# Varying a minibinder against a Ruminococcus PaaI family thioesterase

The target is a PaaI family thioesterase from Ruminococcus, possibly a single domain of the protein.

Target sequence: METEIIIAYRDKIKNAGPSAQESLFREMAEAVLSHRRGANSGIMQMMKMELAECSYREQSITLRFPVEHWQLNPLNTMHGGLSATACDSTGGLLTRIAAFTGITPTVSLNMNYLSPILENTHLMIKARVEHLGKTLVQISMDGWIEETGKPAVMATGIYMPKASA

The site is a face of β-strands, including R128, E130, S140, D142, W144 and M154, bordered by loops carrying L114 and T148 to P151. The binder is a helical, 90-residue miniprotein.

Starting binder: MPNMSPQTRLFFRQSMRLFARAYGAGQSSRDLRRYRRRLLAAMALQYGPGNARAMRRLFPRVYRALRRNPDADAAERDRIVERVVDEFLR

Predicted structure:
Amino acid sequence: METEIIIAYRDKIKNAGPSAQESLFREMAEAVLSHRRGANSGIMQMMKMELAECSYREQSITLRFPVEHWQLNPLNTMHGGLSATACDSTGGLLTRIAAFTGITPTVSLNMNYLSPILENTHLMIKARVEHLGKTLVQISMDGWIEETGKPAVMATGIYMPKASA
Amino acid sequence: MPNMSPQTRLFFRQSMRLFARAYGAGQSSRDLRRYRRRLLAAMALQYGPGNARAMRRLFPRVYRALRRNPDADAAERDRIVERVVDEFLR
């Protein structure tokens, strides 16, 4: 399903001028995110990710994640595994829409936890393509709290985009 | 610094981007120093004390460049960081 959405936009984006590329890239990202939110269950739906910003030229996307009670560790801060999920979901999405494929397994994810993330705030994750190789894509992911601007996490990911058959 | 791994170079760049975002969000000098200390500790643990010493020298260069551009938006701050970091790591 995500693959079909992405393929529908590929040629339009590649053949468009710069202004249209930006609007089509955003439209594609929203369509994929709408698909994830419509799922019956699973982590992609549960995280309630929203598009904050994206740029085709920059090869970047910023997602916004509400921090909810179910995501907390016993110290009442967002579980480190779930902030990693936010990073991985954002990096994987960017790899998919930048490489125009729905198949982008994670090869590695390196997390740095900078400050605690509190319930009822919003975790912002900005992913950027740092290197687009033949086989592997390197993504950086910067995370901060929308309400305060405080850095929360810093991550890198390596993804292996595969041609959609 | 010609023998630096790509991962280490990215850690420098990414750290300065996050610092610049905190700066642009109006974080106090005290908070900025706290983030600097955390980033230096992470650099030392993951990439060694030599790289942390280098990063300690990089922070004032980035801070000065951000201060000289007080009207910069987030995209402009990212470009400033990129230029300063690339020059430093050359």
């Amino acid at each position: 399903m995500e693959t079909e959405i992405i393929i529908a936009y590929r040629d339009k984006i590649k053949n468009a001028g710069p202004s249209a590329q930006e609007s089509l890239f955003r439209e594609m990202a929203e369509a994929v995110l709408s698909h994830r939110r419509g799922a019956n269950s699973g982590i992609m739906q549960m995280m309630k990710m929203e598009l904050a910003e994206c740029s085709y030229r920059e090869q970047s996307i910023t997602l916004r994640f509400p921090v909810e009670h179910w995501q907390l560790n016993p110290l009442n801060t967002m579980h480190g595994g779930l902030s990693a999920t936010a990073c991985d979901s954002t990096g994987g999405l960017l790899t998919r829409i930048a490489a125009f494929t729905g198949i982008t397994p994670t090869v590695s994810l390196n997390m740095n936890y900078l400050s605690p993330i509190l319930e009822n705030t919003h975790l912002m994750i900005k992913a950027r393509v740092e290197h687009l190789g033949k086989t592997l894509v390197q993504i950086s992911m910067d995370g901060w709290i929308e309400e305060t601007g405080k850095p929360a996490v810093m991550a890198t990911g390596i993804y292996m985009p595969k041609a959609s058959a | 610094m010609p023998n630096m791994s790509p991962q280490t170079r990215l850690f420098f760049r990414q750290s300065m981007r996050l610092f610049a975002r905190a700066y642009g969000a109006g974080q106090s000098s005290r908070d900025l120093r706290r983030y600097r200390r955390r980033l230096l500790a992470a650099m030392a643990l993951q990439y060694g004390p030599g790289n942390a010493r280098a990063m300690r020298r990089l922070f004032p260069r980035v801070y000065r460049a951000l201060r000289r551009n007080p009207d910069a938006d987030a995209a402009e701050r990212d470009r400033i960081v990129e230029r300063v970091v690339d020059e430093f790591l050359r």

Nothing here is measured: all structures and outcomes are computed predictions. Each variant is compared with its parent, the best design so far.

## 1. L10I, R21I, Q46M

This variant scores far below the starting design. In the parent, binder L10 rests against target E130, Q138 and T156, binder R21 lies on target W144, and binder Q46 hydrogen-bonds to target N112. Methionine is poorly suited to that bond, but the variant cannot be placed reliably on the target, so the cause stays open.

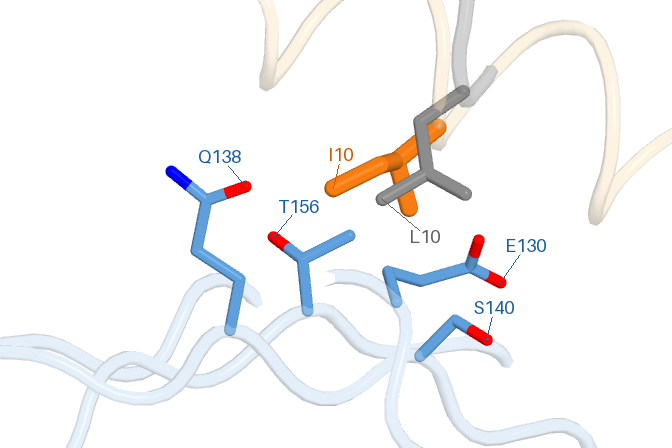
L10I beside target E130, Q138, S140 and T156, with the old side chain gray, the new one orange and target residues blue. In every panel, a dashed line is a polar contact in that particular model; the text counts only contacts that most of the models share.

## 2. D78E

D78E is predicted to stabilize the complex and becomes the parent. In binder helix 4, either acid forms salt bridges with target K126 and R128 while sitting near the like-charged target E58. The partners do not explain the gain, though glutamate's extra reach may improve the geometry.

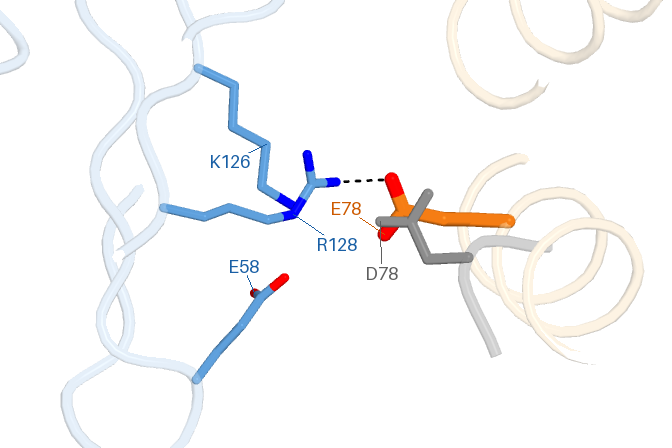
D78E with target E58, K126 and R128.

## 3. R21H

With R21H in helix 1, the design scores below the parent, which stays. Both side chains lie against target W144. Arginine's long, charged side chain may suit the aromatic ring better, and binder Q14 also loses touch with target S140.

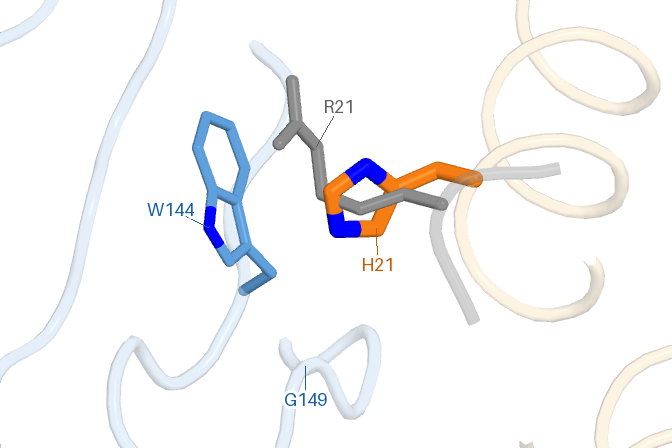
R21H with target W144 and G149.

## 4. A22G

A22G scores above the parent and is carried forward. The alanine in helix 1 presses on target P151, whereas glycine only grazes target G149 and P151. Removing the methyl group may let the helix settle more comfortably against this loop.

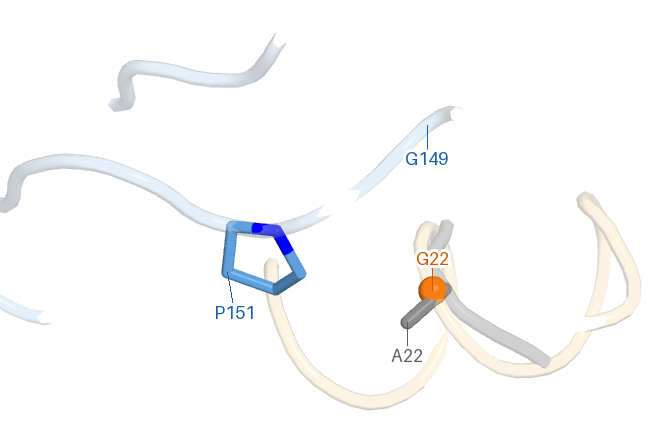
A22G with target G149 and P151.

## 5. G22A, Y35H, N51D

Together these changes are predicted to destabilize the complex sharply, and none is kept. Alanine again meets target P151. In helix 2, histidine exchanges the tyrosine's contact with target L114 for one with target K150, retaining P151. Binder position 51 has no lasting target contact either way. Binder R17 also loses its bonds to target S140 and D142, so several causes are plausible.

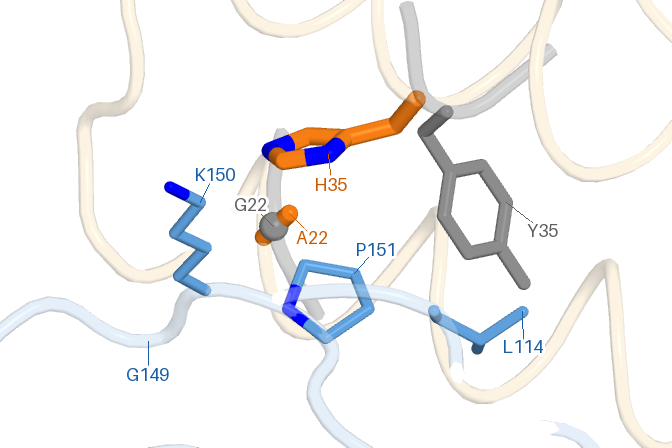
Y35H and G22A with target L114, G149, K150 and P151.

## 6. L18M, Y35L, R38A

The combination scores above the parent and replaces it. Methionine in helix 1 keeps the leucine's contacts with target D142, P151 and M154, trading W144 for L114. At binder position 35, leucine covers target L114 and P151 as tyrosine does. R38A gives up hydrogen bonds to the backbone of target Y113 and L114. A more compact, nonpolar surface may suit this patch, but this variant cannot apportion the credit.

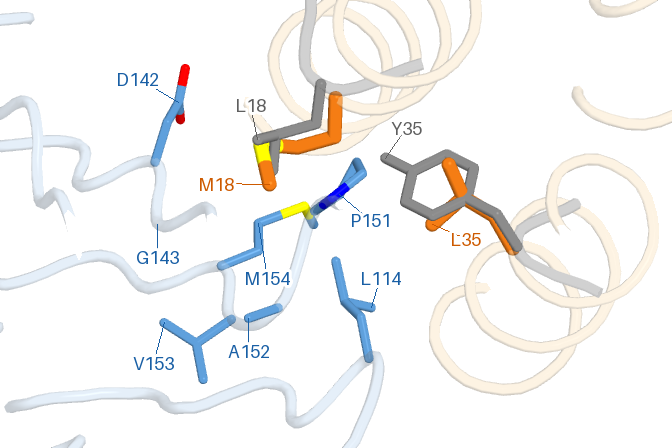
L18M and Y35L with target L114, D142, G143 and P151 to M154.

## 7. Q27N, R67K, F88I

This variant falls far below the parent and is dropped. Binder Q27, in a loop, hydrogen-bonds to the backbone of target T148 and leans on target K150; the shorter asparagine only skims that loop. Binder positions 67 and 88 make no steady contact with the target, so any effect from them is probably through the binder's fold.

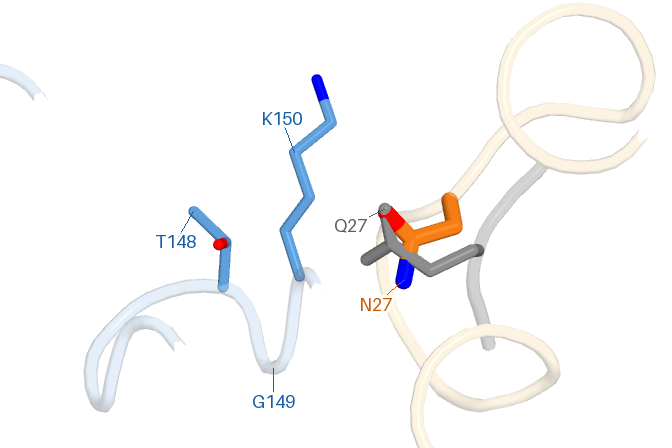
Q27N with target T148, G149 and K150.

## 8. M18L

Restoring leucine with M18L scores level with the parent, so methionine stays. Leucine retains target D142, P151 and M154 but misses L114. Either hydrophobic side chain seems to serve, suggesting that L18M contributes little to the gain in variant 6.

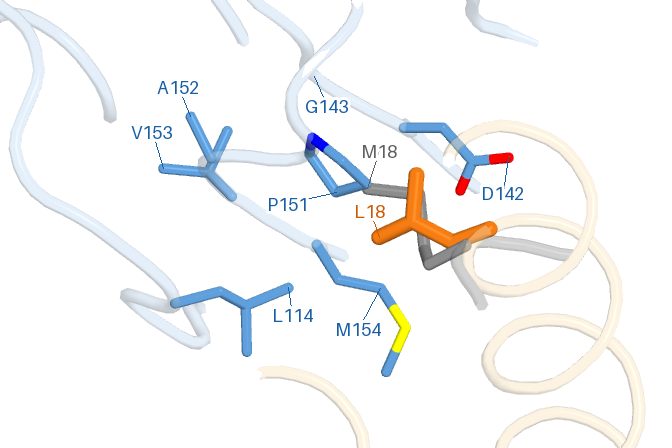
M18L with target L114, D142, G143 and P151 to M154.

## 9. F11T, S15L, D31Y

A large destabilization is predicted for this set, which is discarded. In helix 1, threonine loses the phenylalanine's contact with target M154, while the new leucine leans on M154 where serine hardly reaches. In helix 2, tyrosine removes the aspartate's salt bridge to target K150. Binder L10, L35 and L39 also shed contacts, and no single change can be blamed.

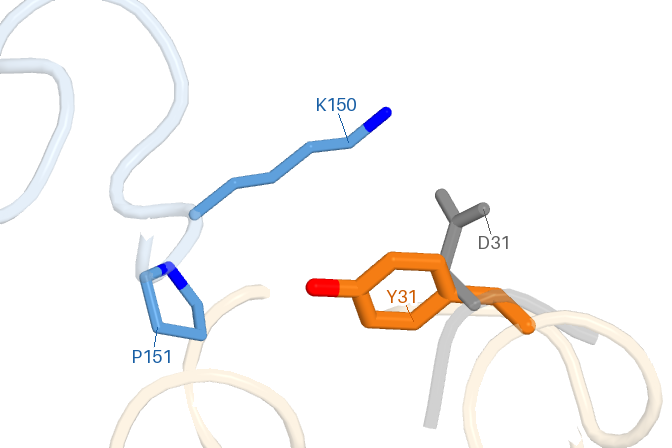
D31Y with target K150 and P151.

## 10. Q27N

Alone, Q27N scores about the same as the parent and is not adopted. Here asparagine keeps the hydrogen bond to the backbone of target T148, losing the contact with target K150. The drop in variant 7 therefore probably involves R67K, F88I or their combination with this change.

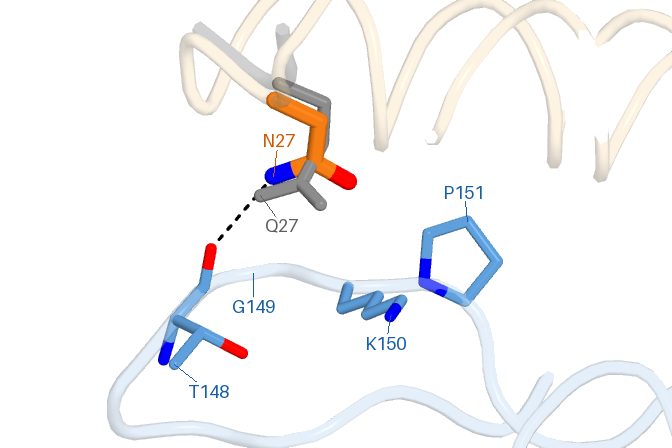
Q27N with target T148, G149, K150 and P151.

## 11. F11M, R17N, A38F

The parent scores far above this variant and is retained. Methionine preserves the phenylalanine's contact with target M154. Binder R17, in helix 1, forms salt bridges with target E130 and D142 and a hydrogen bond with S140; asparagine merely brushes D142. The new F38 reaches target L114 while binder L35 loses it. The missing arginine network is a plausible cause, though not isolated here.

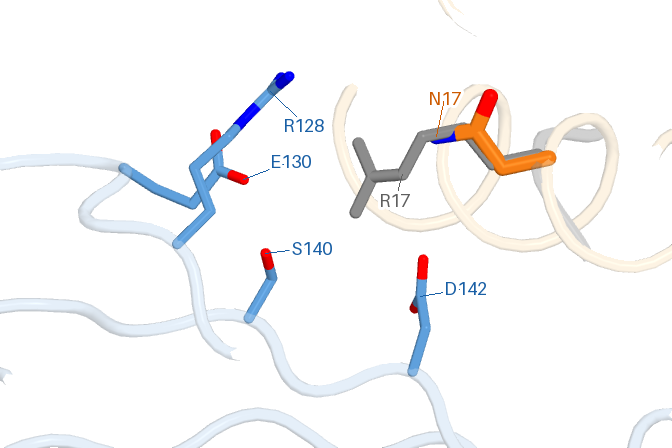
R17N with target R128, E130, S140 and D142.

## 12. L35Y

L35Y is predicted to destabilize the complex, so leucine remains. Leucine spans target L114 and P151, whereas tyrosine here lies on K150 and P151. Leucine appears to fit this hydrophobic patch better, which supports a role for Y35L in variant 6.

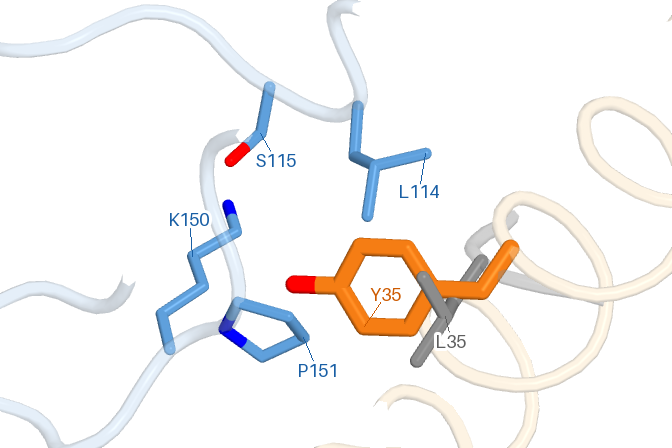
L35Y with target L114, S115, K150 and P151.

## 13. G22A

On its own, G22A scores below the parent, and glycine is kept. The methyl group returns to target P151, and binder L35 loses its contact with that proline. As in variant 4, the result suggests that even a small side chain crowds this spot.

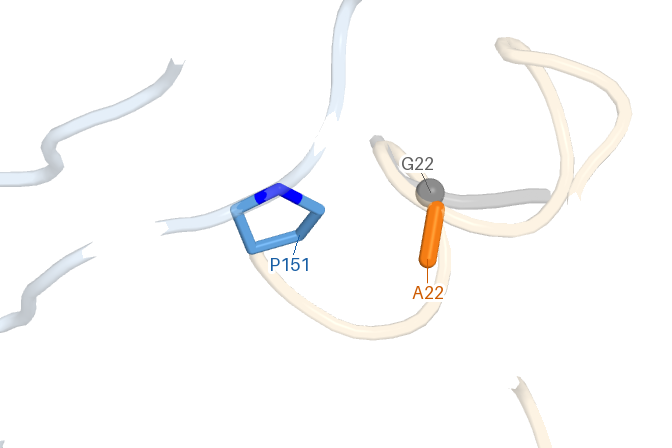
G22A with target P151.

## 14. R17E

The charge reversal R17E is predicted to destabilize the complex and is set aside. Glutamate turns a like-charge approach to target R128 into a salt bridge. However, it forfeits the arginine's bonds to target E130, S140 and D142 and puts negative charge near D142. Pairing with the acids appears to matter more than pairing with R128.

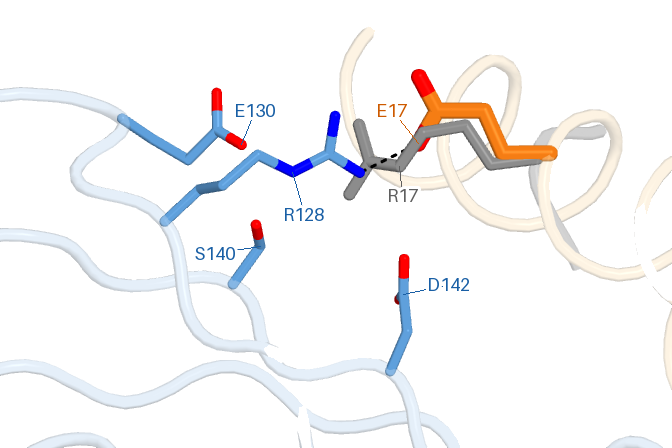
R17E with target R128, E130, S140 and D142.

## 15. Q7D, M18A, D31S

These changes score below the parent, which stands. In helix 1, aspartate gains a hydrogen bond to target Q138, which glutamine only grazes. Alanine gives up most of the methionine's packing against target L114, D142, P151 and M154, and serine loses the salt bridge to target K150. Either loss could outweigh the new bond.

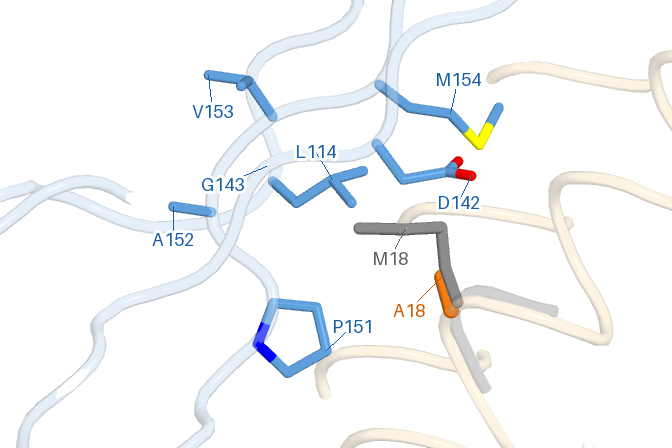
M18A with target L114, D142, G143 and P151 to M154.

## 16. L35N

L35N scores below the parent and is not retained. Asparagine scarcely reaches target L114 and P151, both of which leucine covers. Although similar in size, its polar amide is probably a poor match for these nonpolar side chains.

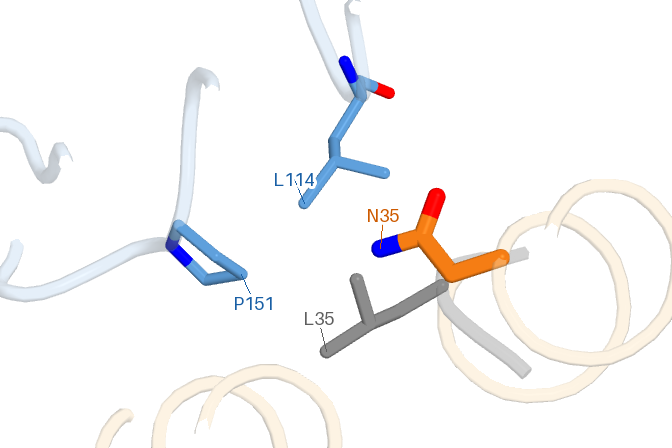
L35N with target L114 and P151.

## The final design

The best design is variant 6, carrying L18M, A22G, Y35L, R38A and D78E. It scores far above the start, and its interface is predicted with confidence.

Final binder: MPNMSPQTRLFFRQSMRMFARGYGAGQSSRDLRRLRRALLAAMALQYGPGNARAMRRLFPRVYRALRRNPDADAAERERIVERVVDEFLR

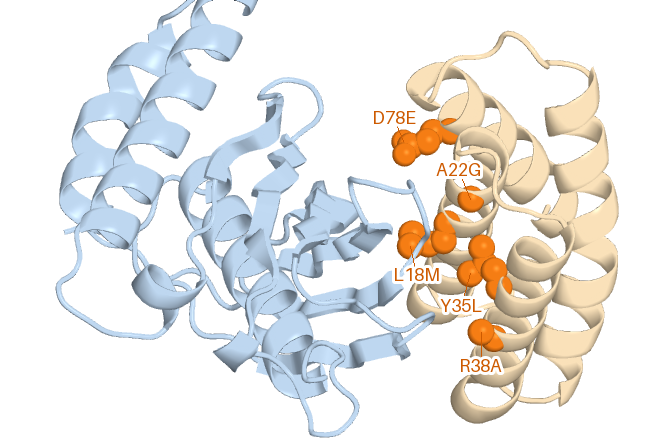
The final complex, with the target pale blue, the binder pale orange and side chains that differ from the start as orange spheres.

## What this target wants

The predictions favor hydrophobic cover over target L114, P151 and M154. That means methionine or leucine at binder position 18, and leucine rather than tyrosine or asparagine at 35, with binder F11 and L39 adding contacts. Beside target P151, binder position 22 does better as glycine than alanine.

On the polar side, they favor arginine at binder position 17 for target E130, S140 and D142, arginine over histidine at 21 against target W144, and glutamate over aspartate at 78 near target R128. Binder position 27 accepts glutamine or asparagine for the backbone of target T148.

Other modelled contacts are never tested alone: binder L10 against target T156, binder Q14 bonding to target D142 and the backbone of M141 and A155, binder D31 pairing with target K150, and binder Q46 bonding to target N110 and N112. Alanine at 38 likewise arrives only alongside other changes.

The computed results argue against reversing the charge at binder position 17, crowding target P151 or placing a polar side chain at binder position 35. They also suggest caution with binder residues away from the interface, which may support the fold.